A binder at this site has to cover exposed hydrophobic side chains while accommodating the charged and polar groups that lie among them. The target is Baculoviral IAP repeat containing 5a, from Euteleosteomorpha, and the binder is a nanobody. All structures and changes in binding described here are computed, and none has been confirmed by measurement.

Target sequence: MEPFNEEYIKMYFYENRLKTFEGWPFDEDCTCTPENMAKAGFIHTPSENSPDIAMCFFCLKELEGWEPEDDPEKEHKSHSSSCHFISLKKKVEELTVEEFFKLQKERHKFIINKSCNEAITKFEDAAKLRRAEIIKTAMGEE

Starting nanobody: EVQLVESGGGLVQAGGSLRLSCVASGIRRGYQYFAWYRQPPGNERDWVATILRDLAEPADSVKGRFTVSRDNAKNTLYLQMNSLEPEDTATYYCWDIPRNIWGQGTLVTVSS

Co-folded model of the target and the binder:
């Protein structure tokens, strides 16, 4: 299964992100409205115990604990400053073909880097445990 | 209110050709980003080709055999399929990606 399945590619578009915010607890009397959340790149990823979990479709940063006065764009930038989507200067619909494919390549690179870093961390953790076992065996013998 | 209707499917001999059409209604203006997908019997949906405005990109598995084109005057997307193989047997769908609208599909059967 590719990391770029149908669910994520359609999420490049505002209207598809907006549709995910059924059951979002904040409405028009707030700054963190479904519209502003979707504009900032978020999709609604609720659980039964956390109705306000949202995740950026691009950088996969997950945020919860939203307050009515929160500005989704500012929150996204502060928690994921390297996200290429939140740094865009124009709407996805206004991108040229080349710009859109470049954006997709940047997301792919980000996901690969994230996966590589997770694998490196797992390797380093396993190496630490193996090193400790070797030392115990060499020093303690039982 | 955009609707997509695929047509042109049918039974064809291996090595033959078919031209599929996807007629879009309700689109006056907007971002033109479409794809062809296919679903072989009993299998998951596979990407076939994408067209963004007038720039087409076929999947590697069909590159050189399938061509995507568009006629803006008719609001019609085409998939020209040449050198068909039995493995190309599937229901073919067009997808309006920004609007997340799929057609109902057209069946293509390639016999040996």

Numbering is sequential along each chain and follows no antibody scheme. Initially, the binder's CDR1 residues Tyr31 and Tyr33 meet target Phe13, while Leu52 and Leu55 of CDR2 cover target Val97. CDR3 lies along the target surface from Glu6 to Asn16.

The first mutant changes leucine 52 to phenylalanine, and its predicted binding is lower. The leucine rests against target Val97 and Phe100, whereas the mutant cannot be placed reliably. The ring may be too bulky here, and the starting sequence remains the working design.

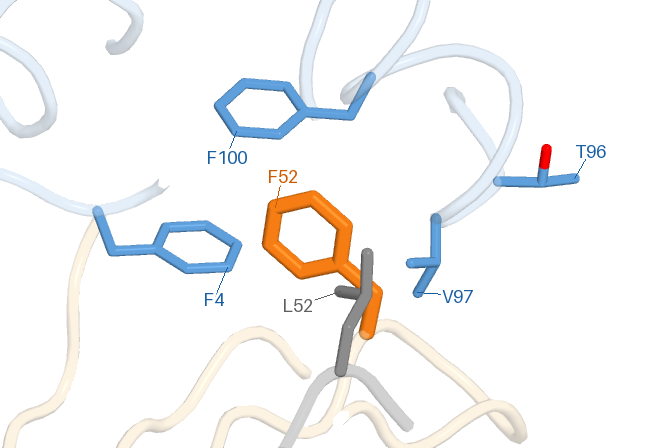
Leucine 52 to phenylalanine, with the old side chain in gray, the new one in orange, and target Phe4, Thr96, Val97 and Phe100 in blue. Throughout, dashed lines are the polar contacts of just the one model drawn; some don't hold up in repeat predictions, and the text doesn't count them.

When tyrosine 33 to leucine is introduced into CDR1, modelled binding is greatly improved. Leucine keeps the tyrosine's contacts with target Phe13 and Phe100 and adds Ile9. Elsewhere, binder Tyr31, Trp47 and Glu57 pick up target Phe100, Glu2 and Phe4, respectively. A smaller hydrophobic side chain probably lets the surfaces settle closer together. This becomes the working design.

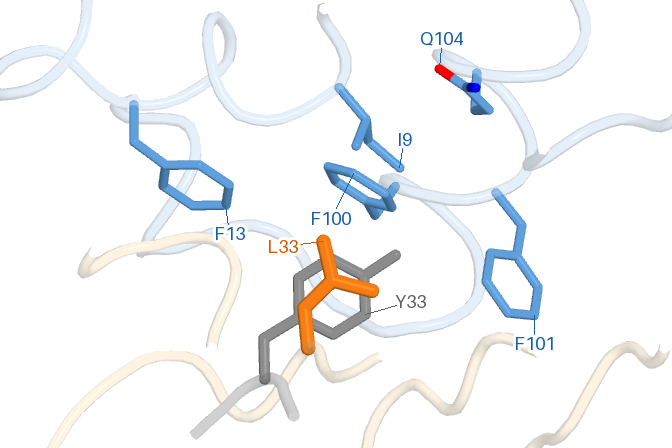
Tyrosine 33 to leucine, beside target Ile9, Phe13 and Phe100.

Predicted binding after changing tyrosine 31 to glutamine is weaker. The tyrosine lies against target Phe13, Glu93 and Phe100 and hydrogen-bonds to the backbone of target Leu95. Glutamine holds no persistent contact, which suggests that a flexible amide cannot stand in for the ring. Tyr31 stays.

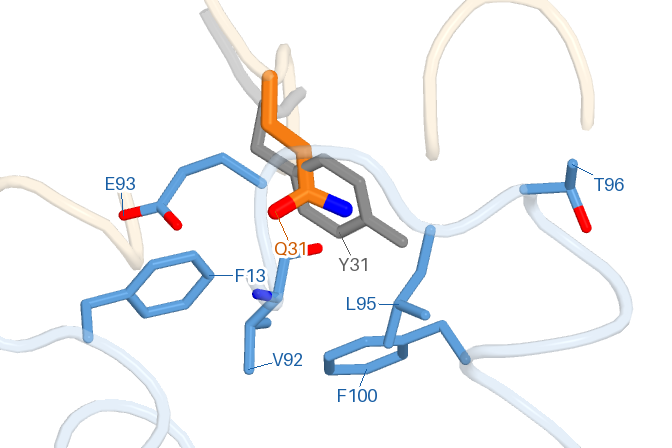
Tyrosine 31 to glutamine, with target Phe13, Glu93, Leu95 and Phe100.

With tyrosine 31 to arginine and asparagine 100 to phenylalanine in place, the binder is predicted to fall far short of the working design. Binder Asn100, in CDR3, only grazes target Lys10 and Asn16, so losing the well-packed tyrosine is a tempting explanation. However, the mutant has no dependable bound model, and either replacement could be responsible. Neither is kept.

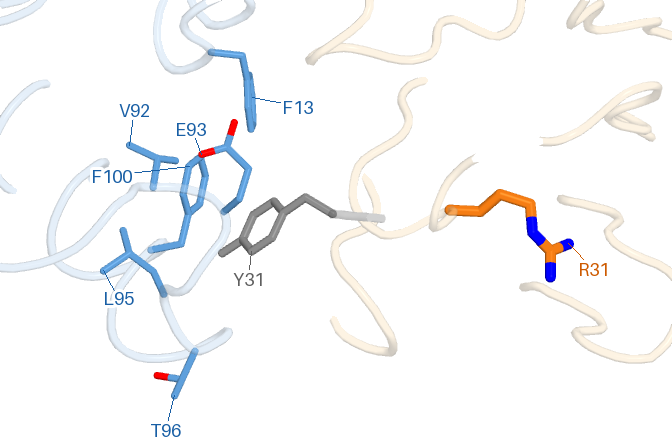
Tyrosine 31 to arginine, overlaid on the earlier design's pose near target Phe13, Glu93 and Phe100.

For leucine 52 to isoleucine together with proline 98 to alanine, computed binding is much lower. In the working design, Leu52 covers target Val97 and Phe100, while Pro98 touches target Phe13 and hydrogen-bonds through its backbone to target Asn16. The mutant's placement is uncertain. Altered branching in CDR2 or a looser CDR3 could each do harm, and both replacements are dropped.

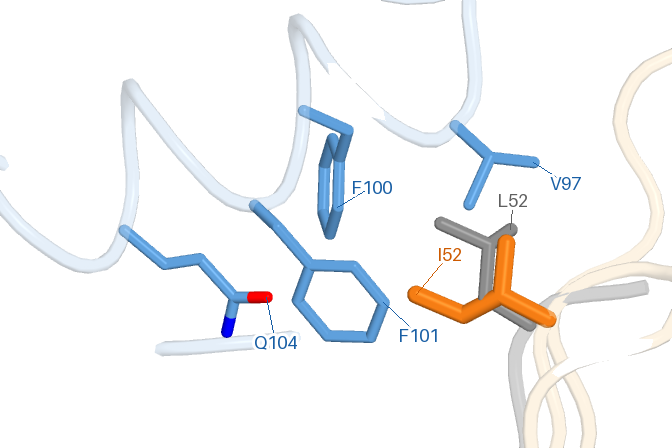
Leucine 52 to isoleucine, facing target Val97, Phe100 and Phe101.

When arginine 99 to glutamine and asparagine 100 to histidine enter CDR3 together, predicted binding is sharply weakened. Both original residues brush target Asn16, and the asparagine also skims Lys10. Such marginal contacts do not explain the loss, and the mutant gives no trustworthy complex to inspect. The working design stands.

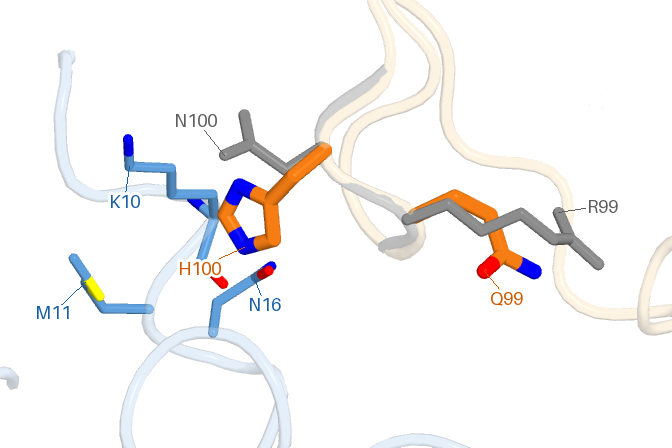
Arginine 99 to glutamine and asparagine 100 to histidine, superimposed on the earlier pose beside target Lys10, Met11 and Asn16.

Binding after changing tryptophan 95 to glutamine is expected to be far weaker. This CDR3 indole lies across target Ile9 and Lys10, and without it no convincing orientation emerges. Glutamine presumably lacks the broad nonpolar face needed to cover that stretch of helix, so the tryptophan is retained.

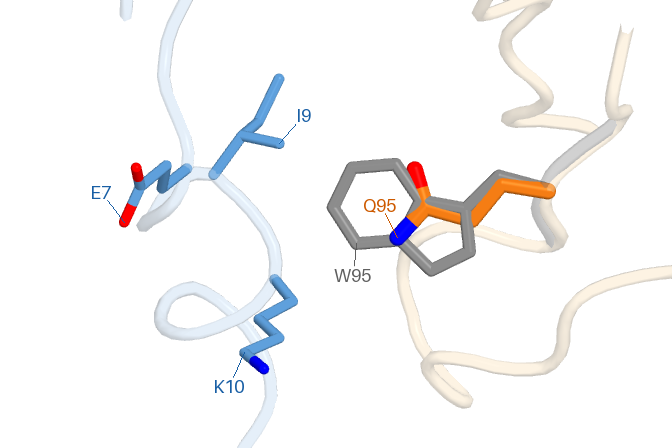
Tryptophan 95 to glutamine, laid onto the earlier pose with target Glu7, Ile9 and Lys10.

With tyrosine 31 to aspartate, the binder badly underperforms the working design in the prediction. The ring's packing and hydrogen bond give way to a glancing contact with target Glu93, whose like charge may repel the aspartate. Binder Leu33 loses target Ile9, and binder Arg53 loses target Val97. Although binder Asn100 gains packing against target Lys10, the mutant is set aside.

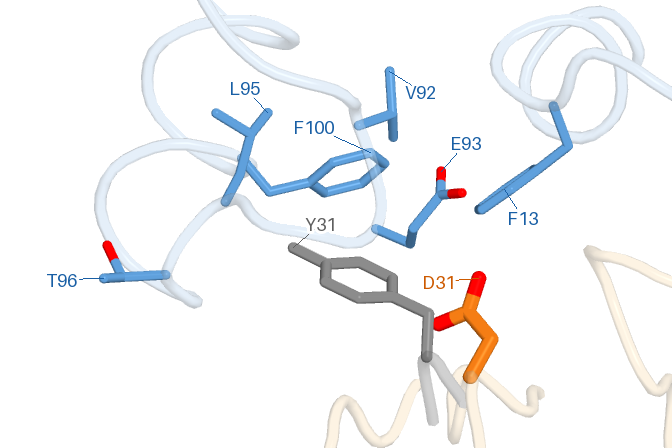
Tyrosine 31 to aspartate, near target Phe13, Glu93, Leu95 and Phe100.

For asparagine 100 to glutamine alone, predicted binding is much lower, and the asparagine stays. The replacement adds only a methylene to a residue that scarcely reaches target Lys10 and Asn16, yet the binding mode becomes uncertain. The contacts offer no explanation, though the loop may be sensitive to side-chain length here.

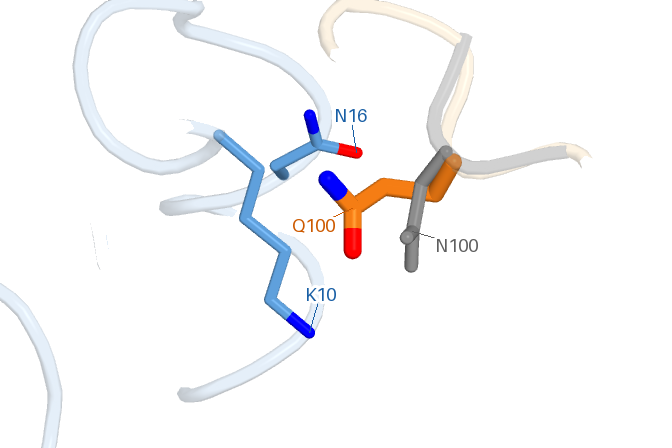
Asparagine 100 to glutamine, overlaid on the earlier pose next to target Lys10 and Asn16.

When isoleucine 97 to leucine is introduced, modelled binding is severely weakened. This CDR3 isoleucine nestles among target Ile9, Lys10 and Phe13, with its backbone hydrogen-bonded to target Asn16. The leucine mutant has no well-defined placement and is discarded. Since the two residues are isomers, the position of the branch probably matters, either for fit or for loop shape.

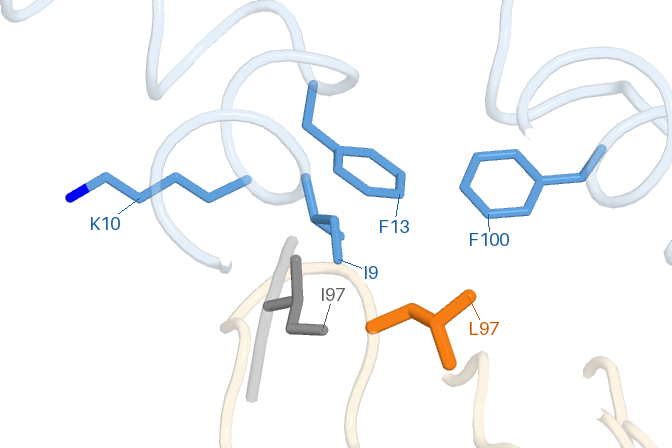
Isoleucine 97 to leucine, among target Ile9, Lys10, Phe13 and Phe100.

Predicted binding after changing asparagine 100 to aspartate is stronger. Where the amide hardly met the target, the carboxylate forms a salt bridge with target Lys10, and the side chain packs against that lysine. Aspartate seems to supply a complementary charge while preserving asparagine's size and shape. It joins Leu33 in the working design.

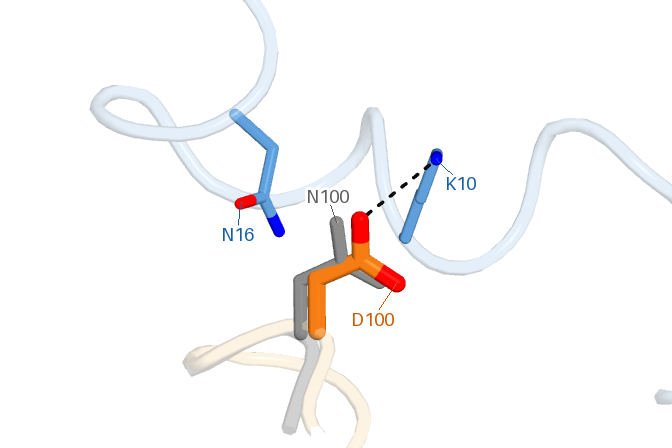
Asparagine 100 to aspartate, with target Lys10 and Asn16.

With glutamate 57 to methionine in CDR2, the binder is predicted to outperform the working design. Glutamate rests on target Phe4, while methionine reaches both Phe4 and Phe101. A flexible thioether is plausibly a better neighbour for these rings than a carboxylate. Binder Tyr37 and Trp95 also gain contact with target Glu7, and Met57 is carried forward.

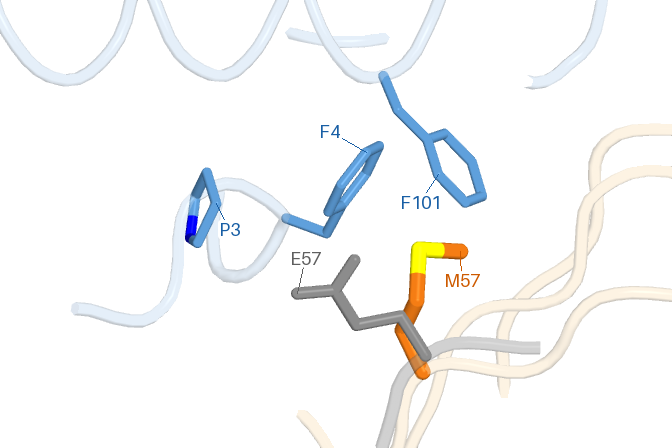
Glutamate 57 to methionine, beside target Pro3, Phe4 and Phe101.

For leucine 33 to threonine, computed binding is far lower. The leucine sits against target Phe13 and Phe100, and the mutant yields no reliable complex. Threonine is probably too short and polar for these rings, just as tyrosine may have been too large. Leu33 remains.

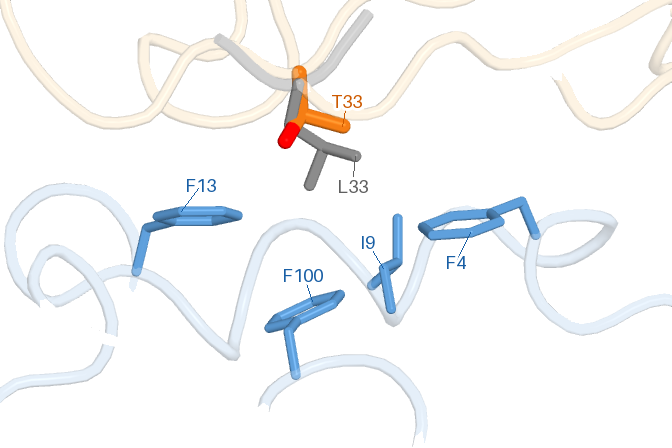
Leucine 33 to threonine, facing target Phe4, Ile9, Phe13 and Phe100.

When tyrosine 31 to alanine is introduced, predicted binding is greatly weakened. The methyl group still touches target Phe13, but the contacts with target Glu93 and Phe100 disappear, along with the hydrogen bond to Leu95. A small nonpolar group apparently cannot span this patch, and the replacement is not kept.

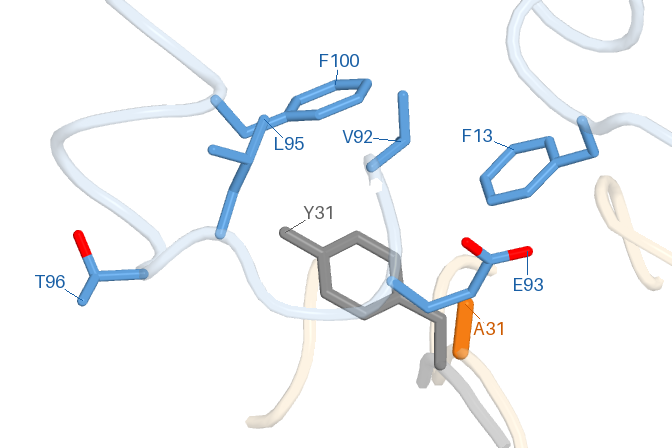
Tyrosine 31 to alanine, beside target Phe13, Glu93, Leu95 and Phe100.

Modelled binding after changing tyrosine 31 to phenylalanine and arginine 53 to aspartate is stronger. Phenylalanine keeps target Phe13 and Phe100, gives up Glu93, and packs against Leu95 in place of the hydrogen bond. In CDR2, Asp53 touches target Val97 as the arginine did. Binder Leu55 and Asp60 lose their packing on target Val97 and Glu2, respectively. The hydroxyl looks dispensable in this combination, but neither replacement can be credited separately. Both are kept.

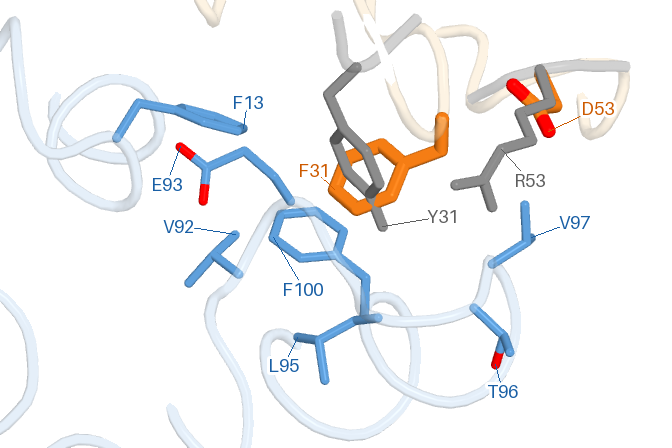
Tyrosine 31 to phenylalanine and arginine 53 to aspartate, with target Phe13, Leu95, Val97 and Phe100.

This last mutant is the best design overall. It carries Phe31, Leu33, Asp53, Met57 and Asp100, has a confidently modelled interface, and is predicted to bind far better than the starting nanobody.

Final sequence: EVQLVESGGGLVQAGGSLRLSCVASGIRRGFQLFAWYRQPPGNERDWVATILDDLAMPADSVKGRFTVSRDNAKNTLYLQMNSLEPEDTATYYCWDIPRDIWGQGTLVTVSS

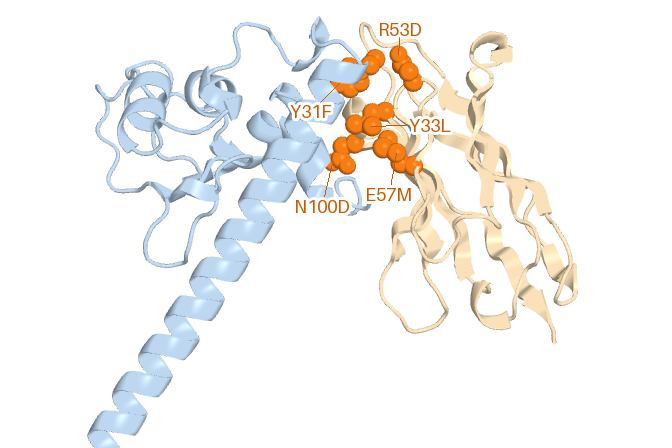
The whole final complex, with the target in pale blue, the binder in pale orange and the side chains that differ from the start as orange spheres.

The predictions favor a closely fitted hydrophobic cover for the target's phenylalanines. Against target Phe13 and Phe100, that means an aromatic ring at binder position 31 and a medium-sized aliphatic side chain, leucine, at 33. In CDR2, they favor Leu52 against target Val97, Phe100 and Phe101, and Met57 across target Phe4 and Phe101. Binder Asp53 is supported only in combination with Phe31.

In CDR3, the favored arrangement keeps Trp95 and Ile97 over target Ile9 and Lys10, Pro98 against target Phe13 with its backbone bonded to Asn16, and a short acidic residue at 100 paired with target Lys10. The binder's framework residues Tyr37 and Trp47 extend the interface along the target's N-terminal segment, though neither has been varied.

The computed outcomes argue against small or polar replacements for the ring at binder position 31, threonine at 33, phenylalanine at 52 and glutamine at 95. They also advise against side chains larger than asparagine at 100, where only glutamine is tested alone. Even isoleucine 97 to leucine carries a large predicted cost, so side-chain shape deserves as much attention here as chemical class.